A proline sits in a loop of this target, directly before an aspartate and a glycine. Proline is rigid and has no side-chain charge, so it offers a neighbor a firm, greasy surface, while the aspartate beside it is charged and prefers polar company. Any binder that lands here has to satisfy both.

The target is a surface-adhesin E family protein from Pseudoduganella. The binder is a nanobody, a single antibody domain that usually reaches its target through three loops, CDR1, CDR2 and CDR3. Everything here about structure and binding comes from computation, not from experiment.

Target sequence: MRALSSALLLAVSATALPAAHAAEWTRVGRGANPEVYVDLASIKEENNGRSAWVMRNFRKEQTAPDGKPYRSMRVQHLYACQDHTATLQAQAFYPDAMGKGEAIGNFKYEQYDAEKIAAGSAMDSVSRRVCRKKLRKVRR

Starting binder sequence: QVQLQESGGGLVQAGGSLRLSCAASGSISTGYIMTWYRQAPGKQREWVATMIPGGGKFYASSVEGRFTLSRDNAKNTVYLQMNSLKPEDTAVYYCNLQRFEREYWGQGTQVTVSS

Backbone model:
Amino acid sequence: MRALSSALLLAVSATALPAAHAAEWTRVGRGANPEVYVDLASIKEENNGRSAWVMRNFRKEQTAPDGKPYRSMRVQHLYACQDHTATLQAQAFYPDAMGKGEAIGNFKYEQYDAEKIAAGSAMDSVSRRVCRKKLRKVRR
Amino acid sequence: QVQLQESGGGLVQAGGSLRLSCAASGSISTGYIMTWYRQAPGKQREWVATMIPGGGKFYASSVEGRFTLSRDNAKNTVYLQMNSLKPEDTAVYYCNLQRFEREYWGQGTQVTVSS
Repeated sequence: MRALSSALLLAVSATALPAAHAAEWTRVGRGANPEVYVDLASIKEENNGRSAWVMRNFRKEQTAPDGKPYRSMRVQHLYACQDHTATLQAQAFYPDAMGKGEAIGNFKYEQYDAEKIAAGSAMDSVSRRVCRKKLRKVRR
Repeated sequence: QVQLQESGGGLVQAGGSLRLSCAASGSISTGYIMTWYRQAPGKQREWVATMIPGGGKFYASSVEGRFTLSRDNAKNTVYLQMNSLKPEDTAVYYCNLQRFEREYWGQGTQVTVSS
């Protein structure tokens, strides 16, 4: 149990996140509540997989972990492409659709267990898109 | 697939205490957001308390200081300790688990606080 890490970093204030000016939101899966989008520009190679931001866009008002209402959420996972698992890294909750408005809550997560991605799920569609994206090599 | 079972509700006099349990079956991880809601007759469902991954805890202002969340990882169970109960705490209490856009609800447990 990592109570220390959760309590230590406290959700950093409700200040607005910097706008993701180069976001490439691409819809994945067929769900409508929520609609799920992957930010293709956010995909980065990591030591043990790839990280990416996903937008969850709800038609119905949702309740954030601190009880505040929200309509959309950006969530970051680390996708272990070889193991077909995902690890939650961060969430940001927004009062309006598609990440509009000032974020009403931001949470970062450290040292959470990876979970297997269920076949046919929206996360499965996301992971396939993230893991097959060609990334530019950095010149050596 | 996750199944949830709430227990621990009952009839109690104002000022009393109850401990609710939400036991999960099947394979779950510590990555679930665990939320208690309550619903009194004729009212909308109300958020009560949330435990996020990593153990962070949040409470509605109406219950803060009186209700306490805890977890027993070995038993795959989350608890809601309810102290200093008031008649306005009377409701059916529901536990909710959420992860990967999946959401699971228990059937609820009745809490009745008499004056």

Residues are numbered straight along each chain, not by an antibody scheme. The proline is Pro65, followed by Asp66 and Gly67. Oily and aromatic residues lie on nearby strands, among them Leu88, Phe107 and Tyr109. Elsewhere the site has acidic Asp113 and Glu115 in a loop, and Ala122 and Met123 in a helix.

The starting binder has no dependable modelled placement on the target, so its contacts can't be read. It is the first baseline. Each step changes the current baseline, and its mutations are kept only if the predicted binding improves.

## Step 1: T50V

Where T50V is made, in CDR2, this binder's predicted affinity slips. The baseline stays as it was.

Neither version has a placement clear enough to show what residue 50 touches. Threonine and valine are close in size, but valine lacks the hydroxyl group, so the lost polarity may be what hurts.

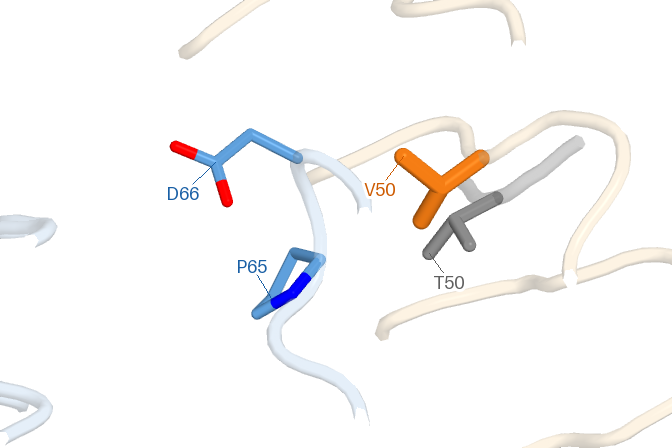
Close-up of T50V in the binder, with the old side chain gray, the new one orange, and the target's Pro65 and Asp66 blue. Throughout, dashed lines are the polar contacts of just the one model drawn; the text counts only contacts that most of the models share.

## Step 2: G54S, G56Y and F58R

The binder is changed by G54S, G56Y and F58R, all in CDR2. What follows for predicted binding is impairment, and the baseline is unchanged.

The mutations add a small polar group at 54, a large aromatic ring at 56, and a positive charge in place of a ring at 58. With no reliable placement before or after, the contacts explain nothing, and the blame can't be divided among the three.

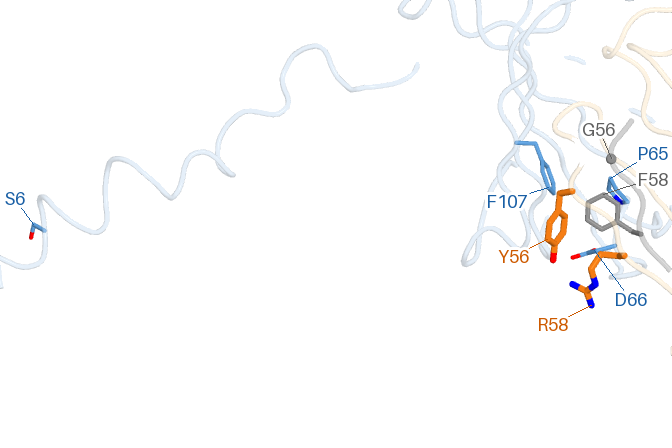
Close-up of F58R and G56Y in the binder, with the target's Ser6, Pro65, Asp66 and Phe107.

## Step 3: G31R, R99K and E101Y

Introducing G31R in CDR1 with R99K and E101Y in CDR3 lowers the binder's predicted affinity for the target. None of the three is carried forward.

R99K keeps a positive charge in a different shape, G31R adds one, and E101Y trades a negative charge for an aromatic ring. The placement is again too uncertain to read, so which change matters stays open.

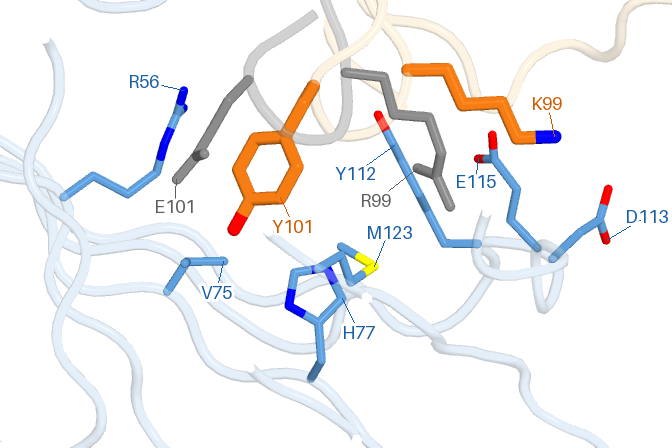
Close-up of E101Y and R99K in the binder, with the target's Arg56, Val75, His77, Tyr112, Asp113, Glu115 and Met123.

## Step 4: G31S and F100M

Where G31S in CDR1 and F100M in CDR3 are made, this binder's predicted affinity climbs. Both mutations enter the new baseline.

The model now settles on a placement. The side chain of Ser31 hydrogen-bonds to the target's backbone at Asp113, which glycine, having no side chain, could not do. Met100 rests against Glu115 and Met123. The two arrive together, so neither can claim the gain alone.

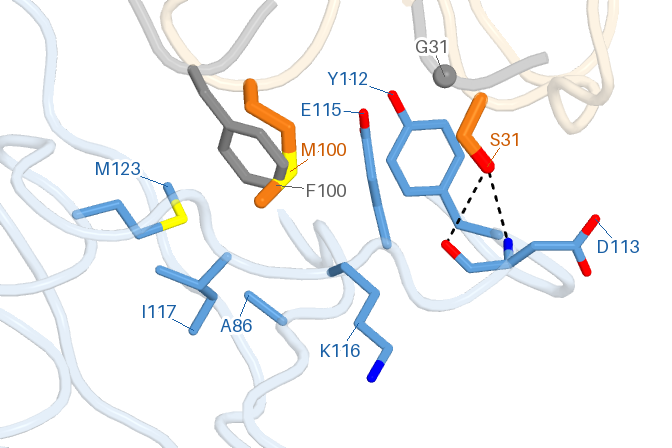
Close-up of F100M and G31S in the binder, with the target's Ala86, Tyr112, Asp113, Glu115, Lys116, Ile117 and Met123.

## Step 5: Y32W, G56S and F58L

The binder is changed by Y32W in CDR1 and by G56S and F58L in CDR2. What follows for predicted binding is no real net effect, and the baseline stays.

In the baseline, Phe58 lies against Ala7, Pro65, Asp66 and Phe107 of the target. Leu58 keeps only Asp66, and the binder's Ile52 lets go of Pro65. Gly56 had a faint touch on Ser6, which Ser56 loses, while Trp32 gains only light brushes with Tyr112 and Glu115. On these contacts one might expect a loss, so they don't explain the even result.

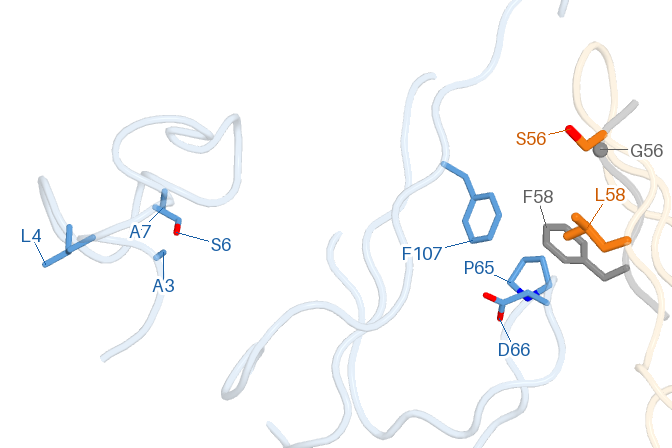
Close-up of F58L and G56S in the binder, with the target's Ala3, Leu4, Ser6, Ala7, Pro65, Asp66 and Phe107.

## Step 6: F58V

Introducing F58V into CDR2 lowers the binder's predicted affinity for the target. The baseline keeps its phenylalanine.

Here position 58 is tested alone. Phe58 fits against Ala7, Pro65, Asp66 and Phe107, and with valine the model no longer gives a dependable placement. Valine is oily too, but much smaller and without a ring, so it probably can't cover the same surface.

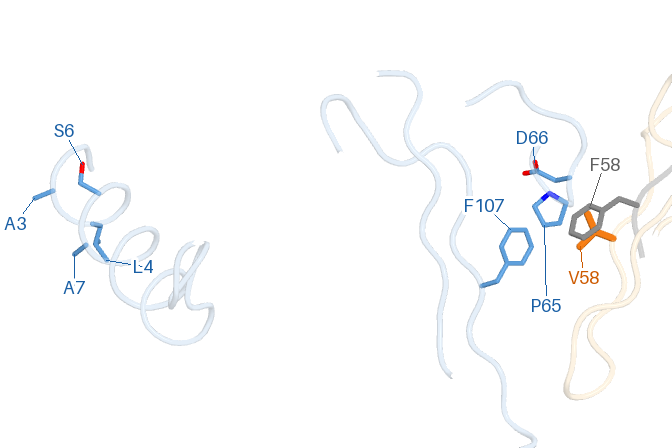
Close-up of F58V in the binder, with the target's Ala3, Leu4, Ser6, Ala7, Pro65, Asp66 and Phe107.

## Step 7: I33K, P53Y and E101I

Where I33K, P53Y and E101I are made, one in each binding loop, this binder's predicted affinity slips a long way. The baseline is kept.

Before the change, Ile33 lightly meets the target's Pro65 and Gln91, and Pro53 nestles against Tyr109 and Tyr112. Glu101 lies along Ala122 and Met123, and its side chain hydrogen-bonds to the backbone of Met123. Afterward the placement is unreliable. Lysine's charge looks a poor match for the oily side of Pro65, but the step can't separate that from the other two changes.

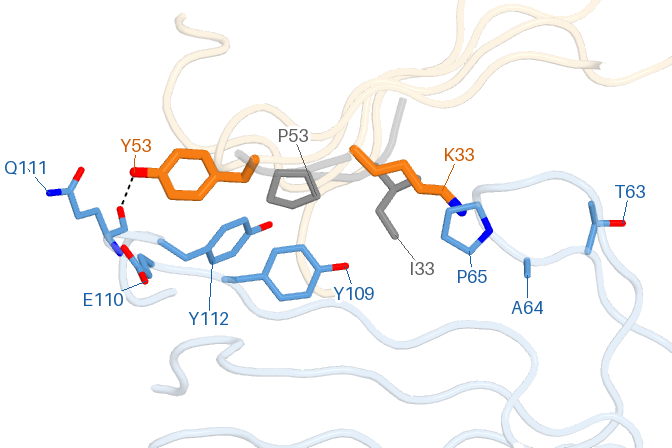
Close-up of P53Y and I33K in the binder, with the target's Thr63, Ala64, Pro65, Tyr109, Glu110, Gln111 and Tyr112.

## Step 8: F58V and R102F

The binder is changed by F58V in CDR2 and R102F in CDR3. What follows for predicted binding is severe impairment, and neither mutation is kept.

Phe58 gives up the same surface as in step 6, around Pro65 and Phe107. Arg102 had only a passing touch on the target's Ala118. F58V alone already costs binding in the model, so R102F at least fails to rescue it. With no clear placement, its own effect remains unknown.

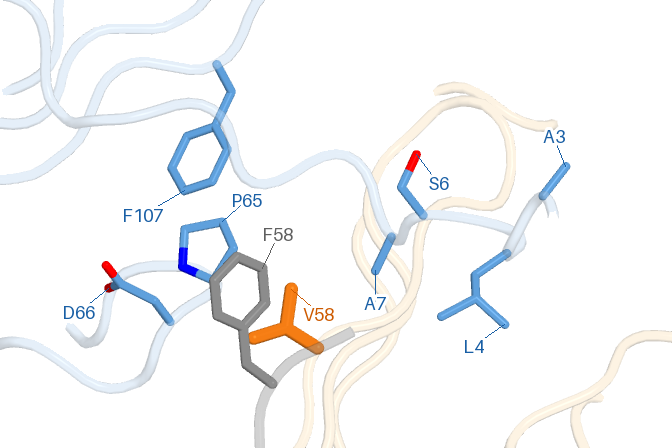
Close-up of F58V in the binder, with the target's Ala3, Leu4, Ser6, Ala7, Pro65, Asp66 and Phe107.

## Step 9: I33D

Introducing I33D into CDR1 lowers the binder's predicted affinity for the target. Ile33 stays in the baseline.

This mutation stands alone. Ile33 makes only light contact with Pro65 and Gln91, yet replacing it with aspartate costs the model its clear placement. A negative charge probably sits badly where an oily side chain faced proline.

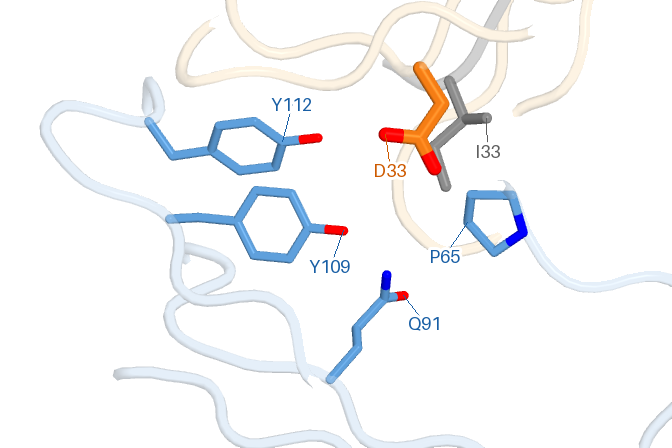
Close-up of I33D in the binder, with the target's Pro65, Gln91, Tyr109 and Tyr112.

## Step 10: I52V and Y59A

Where I52V and Y59A are made, both in CDR2, this binder's predicted affinity slips. The baseline does not change.

Ile52 sits against the target's Pro65, Phe107 and Tyr109, while Tyr59 has no lasting contact with the target. Valine is one carbon shorter than isoleucine and may fill that spot less well. Still, Y59A removes a whole ring, and the pair can't be untangled.

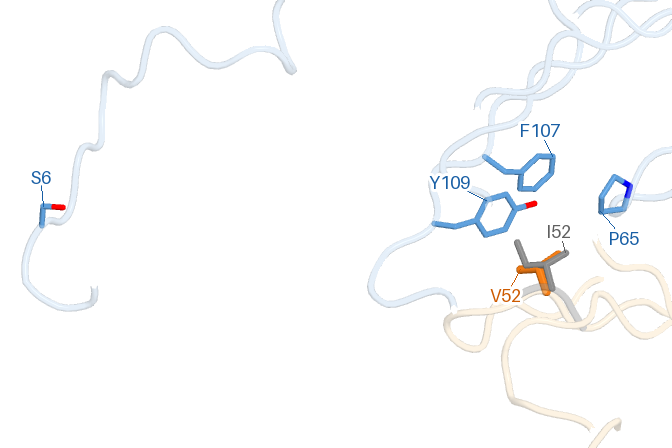
Close-up of I52V in the binder, with the target's Ser6, Pro65, Phe107 and Tyr109.

## Step 11: S31F and F58N

The binder is changed by S31F in CDR1 and F58N in CDR2. What follows for predicted binding is heavy impairment, and the baseline holds.

S31F removes the hydroxyl that hydrogen-bonds to the backbone of Asp113. F58N replaces the ring over Pro65 and Phe107 with a small polar group, likely a poor partner for that oily surface. The placement becomes unreliable, and the two losses can't be weighed separately.

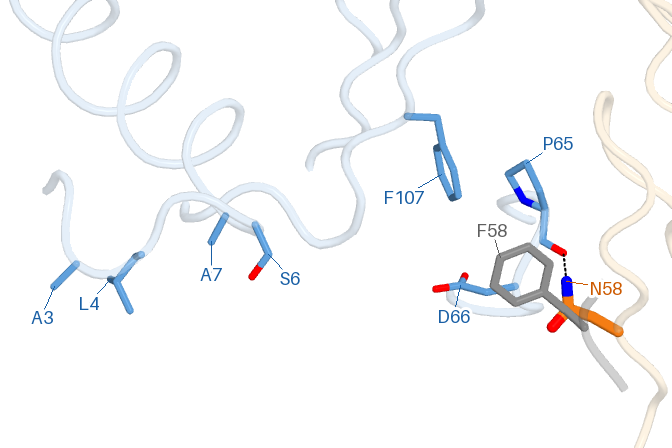
Close-up of F58N in the binder, with the target's Ala3, Leu4, Ser6, Ala7, Pro65, Asp66 and Phe107.

## Step 12: T50M, G56L and R99N

Introducing T50M and G56L in CDR2 with R99N in CDR3 greatly lowers the binder's predicted affinity for the target. All three are dropped.

Thr50 lies against Pro65, and its side chain hydrogen-bonds to that residue's backbone, something methionine's side chain is poorly suited to do. Arg99 forms a salt bridge with Glu115, which uncharged asparagine cannot. Gly56 only skims Ser6. Either of the first two losses could matter, but the step doesn't say which does.

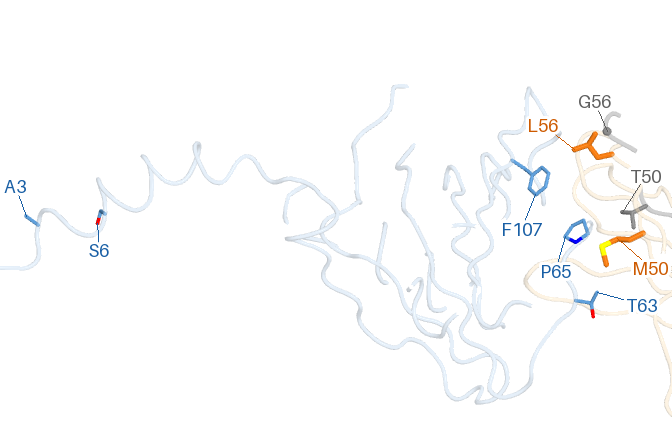
Close-up of T50M and G56L in the binder, with the target's Ala3, Ser6, Thr63, Pro65 and Phe107.

## Step 13: I33F

Where I33F is made, in CDR1, this binder's predicted affinity climbs steeply. Phe33 joins the baseline.

This is a single mutation, so the predicted gain belongs to it. Ile33 only grazed Pro65 and Gln91. Phe33 lies firmly against both and also reaches Leu88 and Tyr109. A broad, flat, oily ring probably suits this mostly greasy patch better than isoleucine's smaller branched chain.

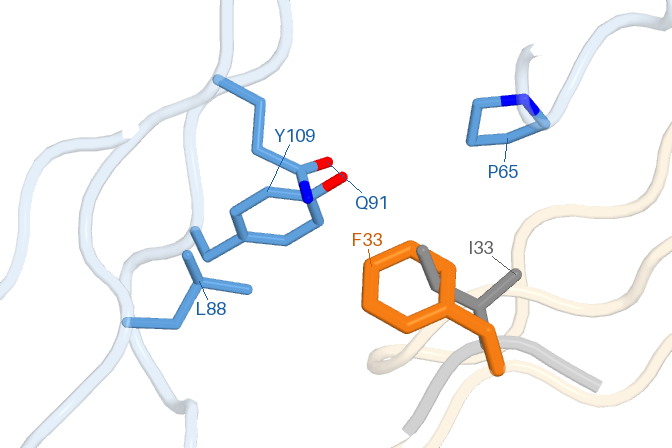
Close-up of I33F in the binder, with the target's Pro65, Leu88, Gln91 and Tyr109.

## Step 14: F33P, P53A and Q98H

The binder is changed by F33P in CDR1, P53A in CDR2 and Q98H in CDR3. What follows for predicted binding is severe impairment, so the baseline remains.

F33P takes away the ring that rests on Pro65, Leu88, Gln91 and Tyr109. P53A shrinks the residue lying against Tyr109 and Tyr112. Gln98 had only a slight touch on Arg56. Losing the ring at 33 is a likely contributor, though the other changes may share the blame.

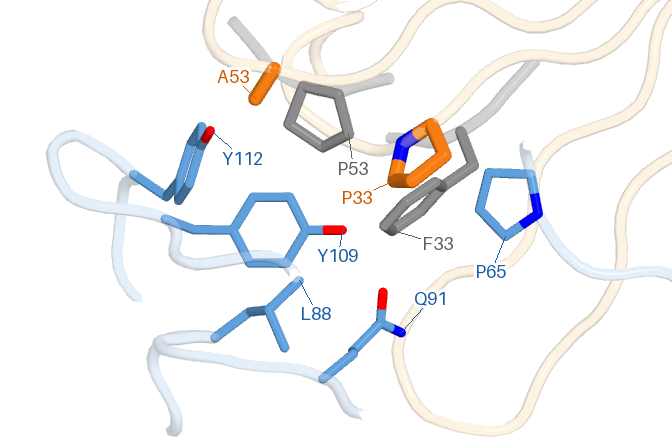
Close-up of F33P and P53A in the binder, with the target's Pro65, Leu88, Gln91, Tyr109 and Tyr112.

## Step 15: Y32R and F58S

Introducing Y32R in CDR1 and F58S in CDR2 greatly lowers the binder's predicted affinity for the target. The baseline is left alone.

Tyr32 has no lasting contact with the target, while Phe58 covers Pro65, Asp66 and Phe107. Serine is small and polar, so it probably leaves that surface uncovered. The new charge at 32 may also do harm, and this pair doesn't isolate it.

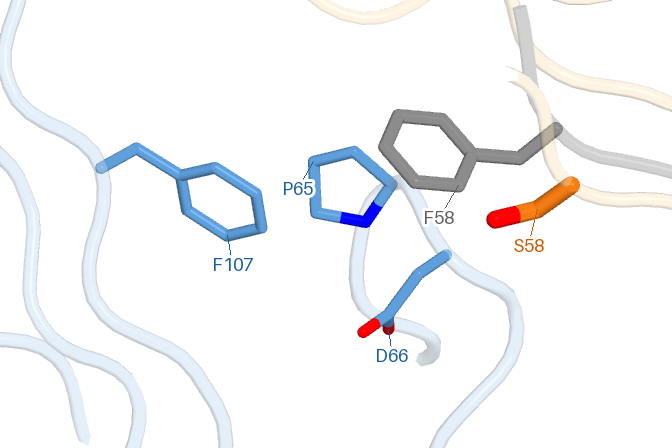
Close-up of F58S in the binder, with the target's Pro65, Asp66 and Phe107.

## Step 16: S29T, E101L and R102D

Where S29T in CDR1 and E101L and R102D in CDR3 are made, this binder's predicted affinity climbs. All three become part of the baseline.

Ser29 already hydrogen-bonds to Glu115. Thr29 keeps that bond, adds one from its own backbone, and lies against Asp113 and Glu115. Glu101 rested on Arg56 and Met123, and Leu101 also covers Val54 and Ala122, an oily setting that probably suits leucine. Asp102 loses Arg102's faint touch on Ala118. The gain belongs to the set, not to any one member.

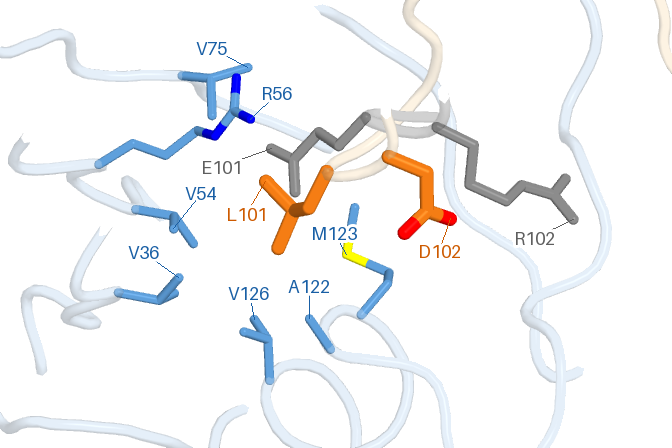
Close-up of E101L and R102D in the binder, with the target's Val36, Val54, Arg56, Val75, Ala122, Met123 and Val126.

## Step 17: T50R

The binder is changed by T50R in CDR2. What follows for predicted binding is severe impairment, and Thr50 stays in the baseline.

This time the placement is still clear. Arg50 stays against Pro65, and its side chain hydrogen-bonds to the backbone of Thr63 and Ala64 instead of Pro65. Ile52 loses Ala7 and Phe58 loses Phe107, while Arg99 and Met100 pick up new contacts with Lys116 and Ala86. That mixed picture doesn't account for so large a drop, though arginine's bulk and charge may strain a spot that suits threonine.

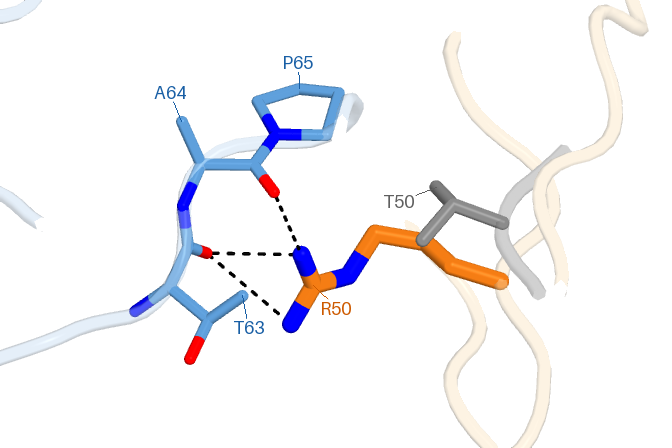
Close-up of T50R in the binder, with the target's Thr63, Ala64 and Pro65.

## Step 18: T30S and Q98E

Introducing T30S in CDR1 and Q98E in CDR3 roughly keeps the binder's predicted affinity for the target. The baseline is not replaced.

Residue 30 has no lasting contact with the target in either form. Residue 98 only grazes Arg56, before and after. Glutamate's negative charge might have drawn it closer to that arginine, but the model shows no firmer contact. Small shifts elsewhere, with Met100 gaining Ala86 and Ile52 losing Ala7, come with no clear change in binding.

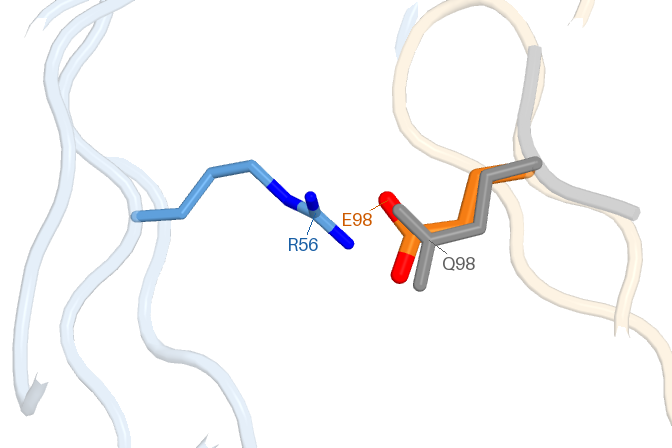
Close-up of Q98E in the binder, with the target's Arg56.

## The final design

The best design is the baseline set in step 16. It carries S29T, G31S, I33F, F100M, E101L and R102D, and its predicted binding is far better than the starting binder's.

Final binder sequence: QVQLQESGGGLVQAGGSLRLSCAASGSITTSYFMTWYRQAPGKQREWVATMIPGGGKFYASSVEGRFTLSRDNAKNTVYLQMNSLKPEDTAVYYCNLQRMLDEYWGQGTQVTVSS

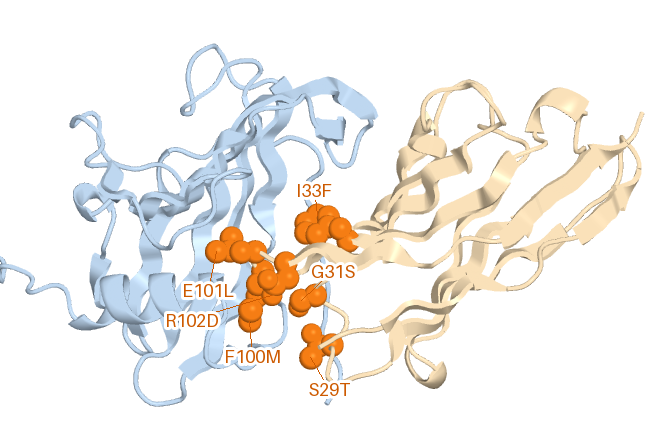
The whole final complex, with the target pale blue, the binder pale orange, and the side chains that differ from the start shown as orange spheres.

## What this target wants from a binder

Around Pro65, the predictions favor broad, oily side chains. The clearest case is position 33, where phenylalanine beats isoleucine on its own and aspartate alone does harm. Position 58 also favors phenylalanine. Valine alone weakens predicted binding, and the small or polar replacements all sit in losing sets. Leucine held level, but only alongside other changes.

Position 50 favors threonine, which is small and can hydrogen-bond to the backbone of Pro65. Valine and arginine each do worse alone, so neither an oily match in size nor a long charged chain replaces it.

Near Glu115, the predictions favor small hydroxyl side chains at 29 and 31, and arginine at 99 for its salt bridge. Against Met123 and its neighbors, they favor methionine at 100 and leucine at 101. This advice is less certain, because those positions changed only in groups. The same doubt covers keeping Ile52 and Pro53, whose replacements appear only in losing sets.

What to avoid is a charge at 33 or arginine at 50, and shrinking the ring at 58. Position 98 looks more forgiving of glutamate, at least alongside T30S. One caution remains: the target's first twenty or so residues resemble a secretion signal, which would be removed from the mature protein, so contacts with Ala7 and Leu9 deserve less trust than those around Pro65.